The target is a thioesterase family protein from Bacillaceae. Its binding site combines an exposed strand edge, where a binder can pair backbone to backbone, with neighbouring helices that offer both nonpolar and charged side chains.

Target sequence: MQTTTEIIVQEVDLDYLGHVNYNKYIAYLEQGVGDWYDGVGVSHAYLAENKIGTVLVKLEVSYLKEARLGDLLRVVTTPSKVGTKSFVMRQEIYNQRDELITESTKIFVMFNISSRKSTPVIEQIRSGFVDED

Starting sequence of the 74-residue minibinder: GALFAYRFDLGDPDFQRLLERLDAVFRVLRRDPRPAVTFRFEMGGAPVEVRVTAEADPDDPTSPPRATIEFRLQ

Co-folded model of the target and the binder:
Amino acid sequence: MQTTTEIIVQEVDLDYLGHVNYNKYIAYLEQGVGDWYDGVGVSHAYLAENKIGTVLVKLEVSYLKEARLGDLLRVVTTPSKVGTKSFVMRQEIYNQRDELITESTKIFVMFNISSRKSTPVIEQIRSGFVDED
Amino acid sequence: GALFAYRFDLGDPDFQRLLERLDAVFRVLRRDPRPAVTFRFEMGGAPVEVRVTAEADPDDPTSPPRATIEFRLQ
Repeated sequence: MQTTTEIIVQEVDLDYLGHVNYNKYIAYLEQGVGDWYDGVGVSHAYLAENKIGTVLVKLEVSYLKEARLGDLLRVVTTPSKVGTKSFVMRQEIYNQRDELITESTKIFVMFNISSRKSTPVIEQIRSGFVDED
Repeated sequence: GALFAYRFDLGDPDFQRLLERLDAVFRVLRRDPRPAVTFRFEMGGAPVEVRVTAEADPDDPTSPPRATIEFRLQ
């Protein structure tokens, strides 16, 4: 399952030099992950009730083009690989001219919060990776 | 391996503090390039080590930078 998250670059996103900081692109990407989790039924409430979590262990990000004030960005979140206890999400940010401005790969590990041990990827997340072929 | 729990609300103060720390690290790496910057961080009460590397593609010197950010639960 692929999701698209729309973001409009706000003045608050700019530094004092008028540039969008690299850290703001990371915040945009996180909005995309949030929307993807909601799409497969993995809300904050669901995770808390079941005492499970996902841990971001690695984030690769490439900054290809700058975003500017007022740009309409599309954060595209795509499941890449799912293992027994980990999964990989690919993300891309496009501007309103369909130019690729940012690309990223995120590696998550599934864990049980009570035991603090890694655990198998839950079915809701795994279902987001199947039937894509 | 590194293990910590989050799925953050974007308004989460810990996530906002992480973004601020990453901004500072990216500014340092831009002015004084080095292989990596490592810092300690607390997220949801758990100590985490964060390691940031930034590099250009050695096969294409005109390519934009790539950053890798790794999280390790202490």

At the start, the binder's third strand pairs with target Val57, Leu59, Val61 and Tyr63. Its first helix lies against target Tyr22, Asn23 and Ile26, and its N-terminal loop reaches toward target Asp38 and His44.

All structures and binding effects here come from computation, not from measurement. Each candidate is built on and compared with the parent sequence, the best design so far. Residues belong to the binder unless marked as the target's.

## Candidate 1: position 3

Leu3Ile alters a loop residue that rests on target Val55. Carrying this mutation, the binder is predicted to bind about as well as the parent sequence, which is kept. Ile3 has no steady contact, while Arg66 gains a salt bridge to target Glu60. The lost contact may be minor, or offset.

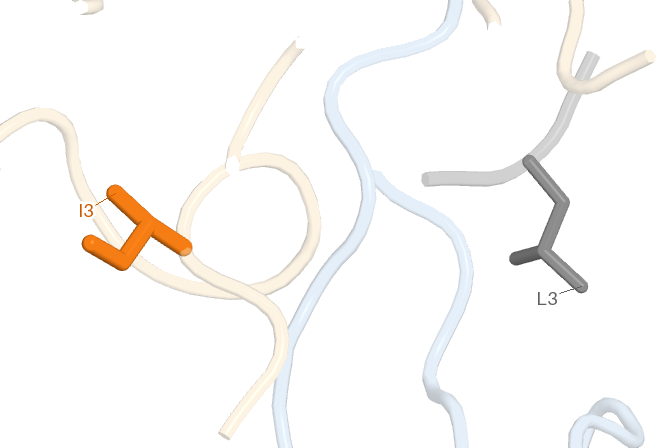
Leu3Ile, with the old binder overlaid on the new pose, the old side chain gray and the new one orange; target residues, blue in close-ups, are too distant to appear. These views use one predicted model apiece and draw its polar contacts as dashes; some don't hold up in repeat predictions, and the text doesn't count them.

## Candidate 2: position 65

Pro65Leu changes a third-strand residue whose backbone hydrogen-bonds to that of target Tyr63. Introduced into this binder, it is a large improvement for predicted binding and becomes part of the parent sequence.

Leu65 keeps the backbone bond and nestles against target Tyr22 and Tyr63. The helix contacts adjust too: Phe26 reaches target Tyr63 and Asp23 bonds to the backbone of target Tyr22 and Asn23, although Phe15 leaves target Ala27 and Leu19 loses its bond to target Asn23. Leucine probably helps by covering aromatic surface that the compact proline ring cannot reach.

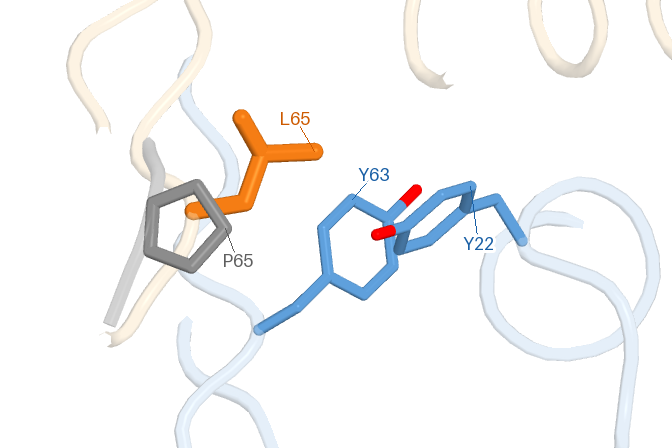
Pro65Leu beside target Tyr22 and Tyr63.

## Candidate 3: position 15

Phe15Trp enlarges a helix side chain lying against target Glu30. The model reports essentially unaltered binding, so Phe15 stays. Trp15 adds a hydrogen bond to that glutamate, and Ala5 pairs with the backbone of target Gly53. Such bonds may gain little when they merely replace bonds to water.

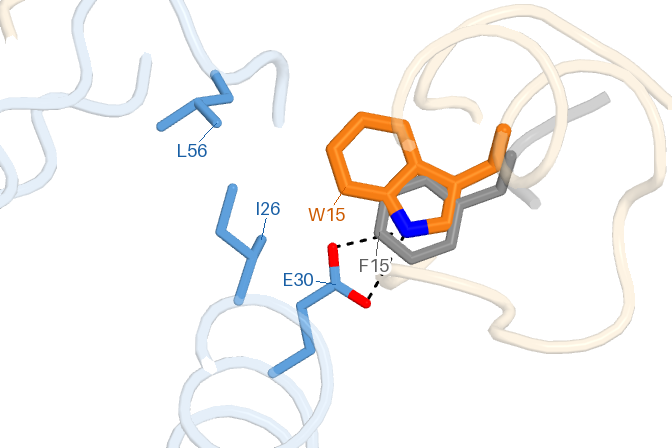
Phe15Trp with target Ile26, Glu30 and Leu56.

## Candidate 4: positions 23, 30 and 71

Next is Asp23Ala + Arg30Leu + Phe71Leu. Asp23 bonds to the backbone of target Tyr22 and Asn23, Arg30 bonds to target Tyr22, and Phe71 covers target Leu56 and Val57. When these mutations enter the parent sequence, predicted binding declines, and they are dropped.

Ala23 and Leu30 still touch the target but lose those hydrogen bonds, and Arg27 loses its links to target Asp15 and Asn21. Leu71 keeps the same partners. Lost polar contacts could explain the decline, but no single mutation can be blamed.

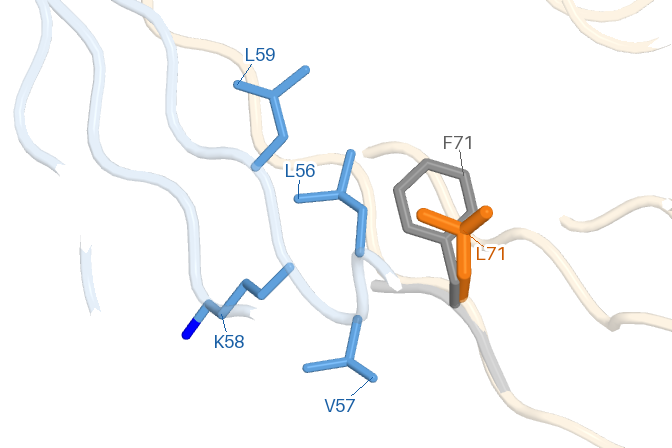
Phe71Leu with target Leu56, Val57, Lys58 and Leu59.

## Candidate 5: positions 7, 10 and 66

Arg7Asn + Leu10Lys + Arg66His affects many contacts. Arg7 forms a salt bridge with target Asp38 and bonds to the backbone of target Gly34 and Val42. Leu10 touches target Ala27, Glu30 and Gln31, while Arg66 engages target Ser62 and Glu103. With all three mutations, the binder is about unchanged in modelled binding, and the parent sequence stands.

Asn7 has no lasting contact, Lys10 grazes target Gln31, and His66 retains only target Ser62. The lost salt bridges apparently contribute little overall.

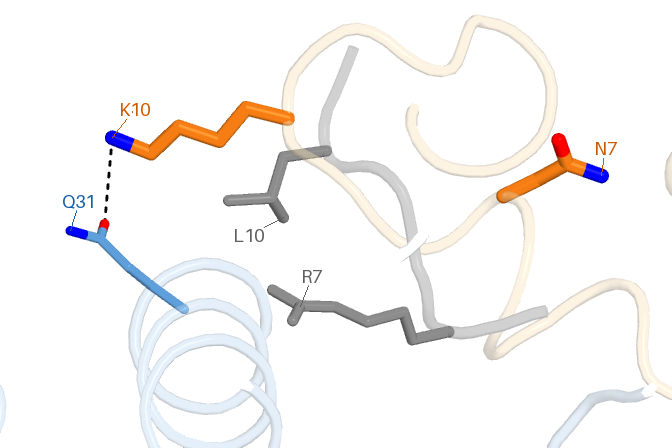
Arg7Asn + Leu10Lys near target Gln31, with the old binder overlaid on the new pose.

## Candidate 6: positions 5, 6 and 8

Ala5Ser + Tyr6Leu + Phe8Leu alters the loop, where Ala5 skims target Ile52, Gly53 and Ile113, Tyr6 meets target Leu47, and Phe8 meets target Glu30 and Leu56. The set is a neutral change for computed binding and is not retained. Leu6 reaches a wider patch including target Tyr37, Val42 and Ile125, Leu8 loses target Leu56, and Ser5 stays peripheral. Gains and losses may cancel.

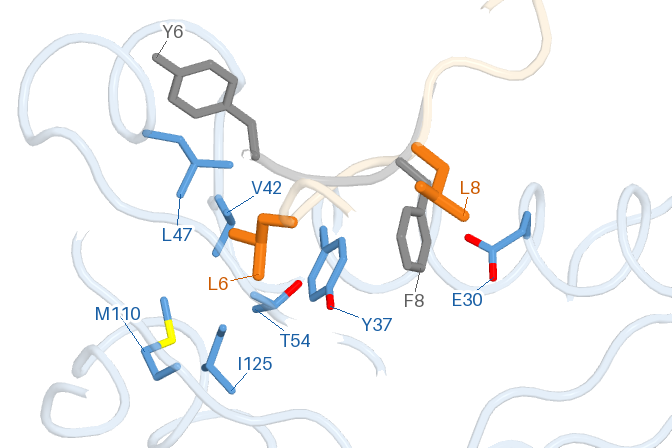
Tyr6Leu + Phe8Leu with target Glu30, Tyr37, Val42, Leu47 and Ile125.

## Candidate 7: position 6

Tyr6Ala removes the ring that leans on target Leu47. The prediction is unaltered binding, and Tyr6 remains. Alanine still touches the same leucine, suggesting that the ring is dispensable here.

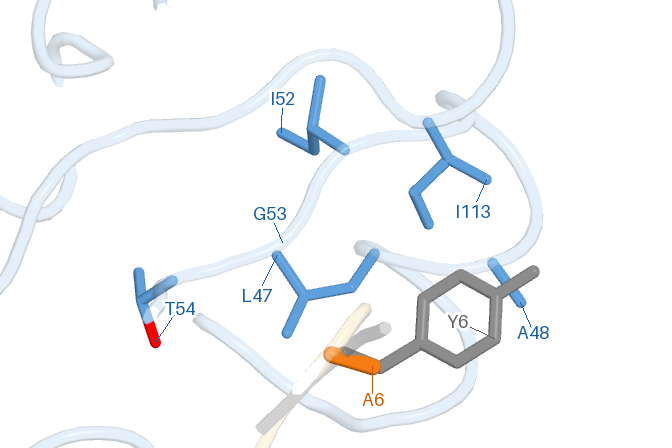
Tyr6Ala with target Leu47, Ala48, Thr54 and Ile113.

## Candidate 8: positions 23, 26 and 67

Asp23Glu + Phe26Arg + Ala67Ser spans helix and strand. Asp23 bonds to target Tyr22 and Asn23, Phe26 sits among target Tyr22, Ile26 and Tyr63, and Ala67 pairs with target Val61. When the set is introduced, predicted binding declines sharply, and it is discarded.

Glu23 only brushes its partners, Arg26 keeps just target Tyr22, and Arg27 loses target Asp15, Asn21 and Tyr22. Ser67 preserves the backbone pairing. The helix mutations are thus the likelier cause, perhaps because long, charged side chains suit this largely nonpolar patch poorly.

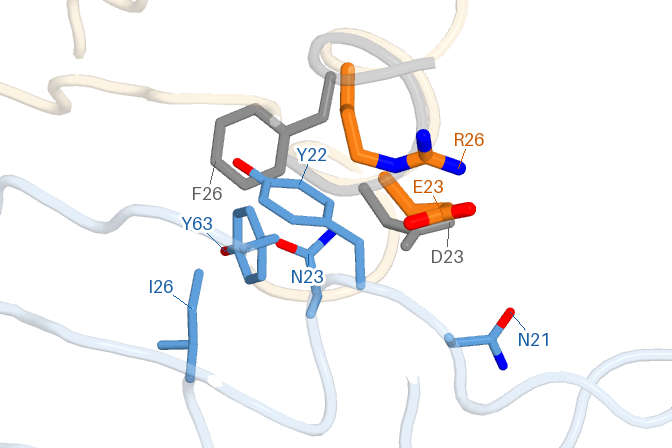
Asp23Glu + Phe26Arg with target Tyr22, Asn23, Ile26 and Tyr63.

## Candidate 9: positions 7, 22 and 73

Arg7Asn + Leu22Ile + Leu73Ala replaces the arginine paired with target Asp38, a leucine grazing target Ile26 and another resting on target Phe111. Carrying these, the binder is predicted to roughly match the parent sequence, which stays. Asn7 now bonds to the backbone of target Ile52 and Thr54, Ile22 remains marginal, and Ala73 loses contact. The new bonds may compensate, or these positions may matter little.

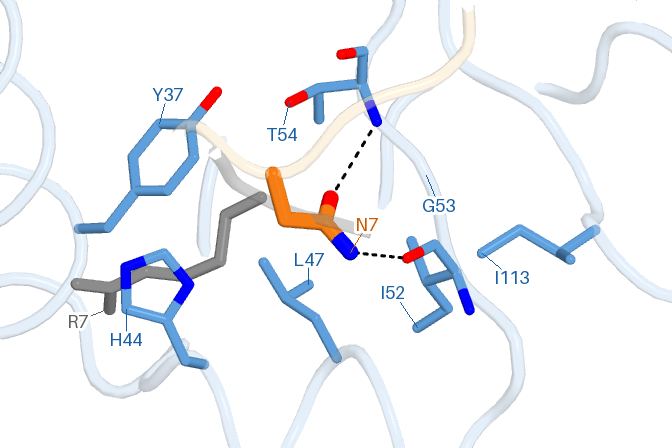
Arg7Asn with target Tyr37, His44, Ile52 and Thr54.

## Candidate 10: positions 4, 7 and 15

Phe4Trp + Arg7Ile + Phe15Lys changes residues that contact target Val55, Asp38 and Glu30, respectively. In this binder, the combination is neutral for predicted binding and is set aside. Trp4 and Ile7 make only glancing contacts, while Lys15 forms a salt bridge with target Glu30, which Phe8 no longer touches. Again, exchanging charge pairs seems to have little net effect.

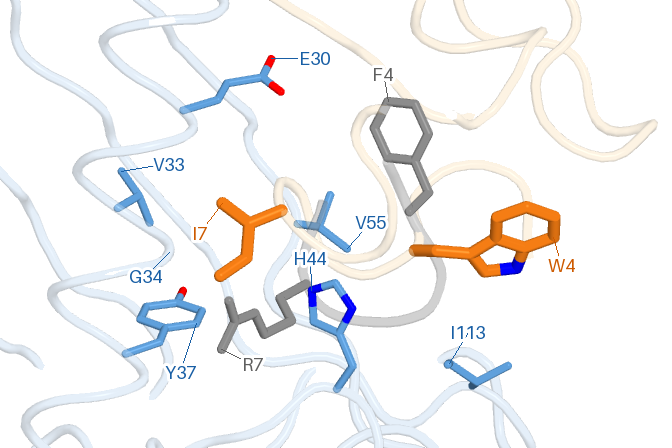
Phe4Trp + Arg7Ile with target Glu30, His44, Val55 and Ile113.

## Candidate 11: positions 4, 9 and 67

Before Phe4Leu + Asp9Gln + Ala67Ser, Phe4 lies on target Val55, Asp9 skims target His44, and Ala67 pairs with target Val61. Model output shows about the same binding, so nothing is carried forward. Leu4 loosens its contact, and Gln9 hydrogen-bonds to target His44. Ser67 keeps the strand pairing, which supports the view that it is not the main problem in candidate 8.

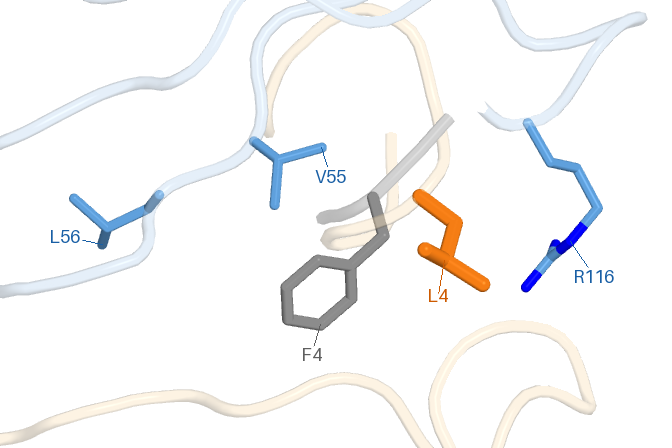
Phe4Leu with target Val55, Leu56 and Arg116.

## Candidate 12: position 6

Tyr6Val puts a short, branched side chain where tyrosine meets target Leu47. With this mutation, computed binding holds steady, and the parent sequence is kept. Val6 only grazes target Thr54, and Arg27 loses target Asp15 and Tyr22. Those arginine contacts therefore look nonessential.

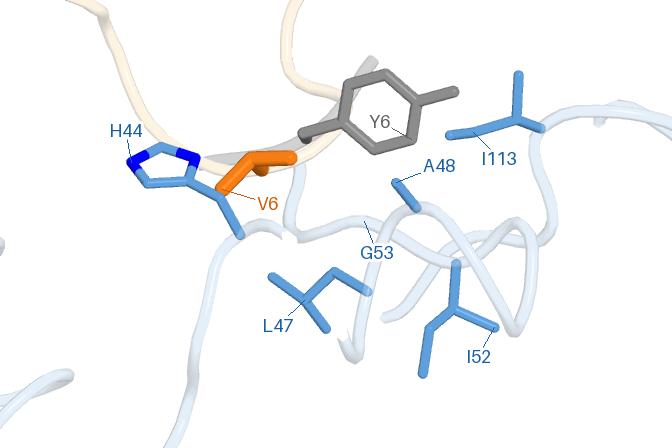
Tyr6Val with target His44, Leu47, Ala48 and Ile52.

## Candidate 13: positions 6, 8 and 30

Tyr6Leu + Phe8Leu + Arg30Glu replaces the loop rings touching target Leu47, Glu30 and Leu56, along with the arginine bonded to target Tyr22. Relative to the parent sequence, this binder is impaired in predicted binding and is not kept.

Leu6 makes only faint contacts and Leu8 loses target Leu56. Glu30 still bonds to target Tyr22, but Arg27 leaves that ring and Asp23 loses its bond to target Asn23. Since candidate 6 tolerates both leucines, the charge reversal is the main suspect, though it is not isolated and the contacts give no clear explanation.

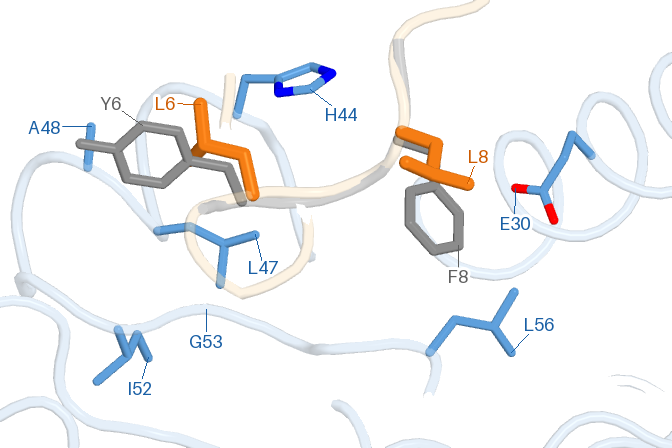
Tyr6Leu + Phe8Leu with target Glu30, His44, Leu47 and Leu56.

## Candidate 14: position 7

Arg7His changes only the arginine that bridges to target Asp38 and lies along target Gly34, Tyr37, His44 and Leu47. It is a neutral change for modelled binding, and Arg7 stays. His7 merely brushes target Glu30 and Val33. A residue can evidently make many contacts and still be replaceable.

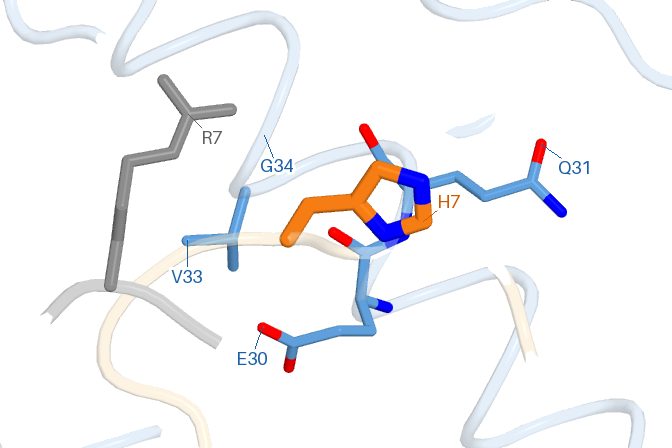
Arg7His near target Glu30, Gln31, Val33 and Gly34, with the old binder overlaid on the new pose.

## Candidate 15: positions 23, 26 and 28

Asp23Leu + Phe26Leu + Val28Leu lies wholly in the first helix. Asp23 bonds to target Tyr22 and Asn23, Phe26 touches target Tyr22, Ile26 and Tyr63, and Val28 has no stable target partner. The model predicts improved binding, and this candidate becomes the parent sequence.

Leu23 gives up the hydrogen bonds but fits against target Asn21, Tyr22 and Asn23. Leu26 keeps both target tyrosines, and Leu28 stays off the interface. Farther away, Tyr6 gains backbone bonding to target Thr54 and touches target Ile113. A better nonpolar fit around target Tyr22 is plausible, but the credit belongs to the set.

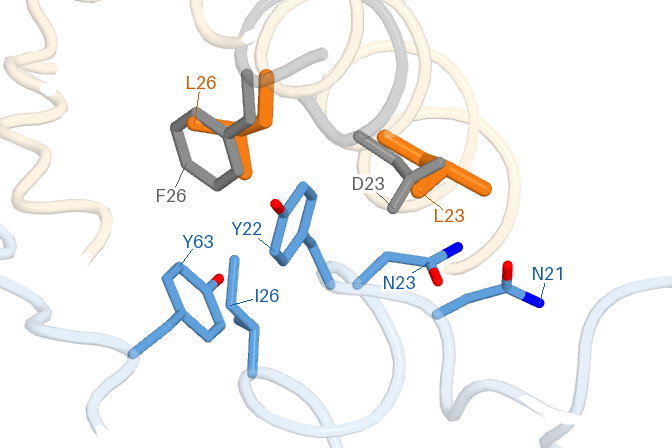
Asp23Leu + Phe26Leu with target Asn21, Tyr22, Asn23, Ile26 and Tyr63.

## Candidate 16: positions 9, 23 and 71

Asp9Ile + Leu23Thr + Phe71Ile alters Asp9 beside target His44, Leu23 against target Asn21 through Asn23, and Phe71 over target Leu56 and Val57. When these enter the parent sequence, predicted binding declines, and they are dropped.

Ile9 loses contact. Thr23 bonds to the backbone of target Asn23 but no longer reaches target Asn21, and Ile71 retains only its backbone pairing. Reduced side-chain packing is a likely cause, though its share at each position is unknown.

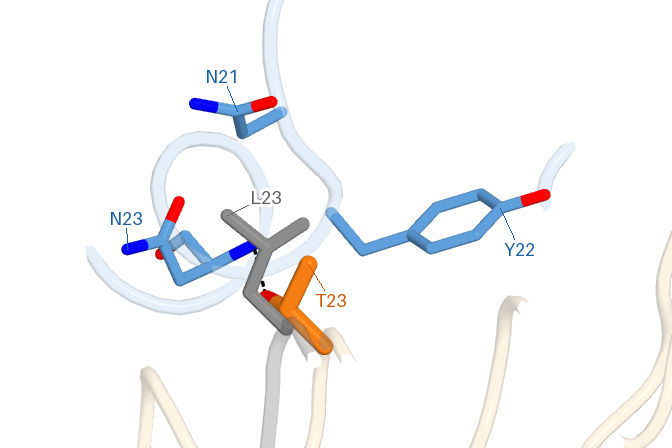
Leu23Thr with target Asn21, Tyr22 and Asn23.

## What the predictions favor

The best design overall is candidate 15, carrying Pro65Leu + Asp23Leu + Phe26Leu + Val28Leu, with far better predicted binding than the start.

Final sequence: GALFAYRFDLGDPDFQRLLERLLAVLRLLRRDPRPAVTFRFEMGGAPVEVRVTAEADPDDPTSPLRATIEFRLQ

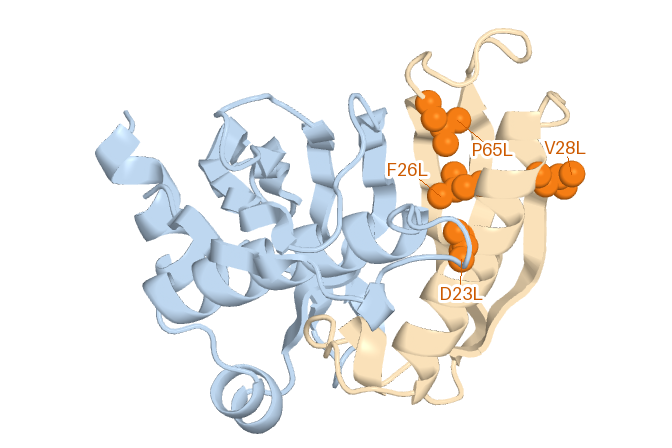
The final complex, with the target pale blue, the binder pale orange and side chains that differ from the start as orange spheres.

The modelled interface rests on backbone pairing from binder positions 65, 67, 69 and 71 to target Tyr63, Val61, Leu59 and Val57. Beside it, the predictions favor nonpolar cover for target Tyr22 and Tyr63. Leucine at 65 has the clearest support, while leucines at 23 and 26 are favored as part of a group with Leu28. Phenylalanine is the safer choice at 71, where both aliphatic replacements occur in poorer candidates.

The predictions disfavor Glu23 combined with Arg26 most strongly. Sets with a small residue at 23, or with leucine or glutamate at 30, also fare worse, though none of these mutations is tested alone. The N-terminal loop and position 15 accept varied side chains, and new hydrogen bonds or salt bridges from those side chains bring no predicted gain. The most promising pattern for this target is an intact strand pairing with well-fitted hydrophobic side chains around its two tyrosines.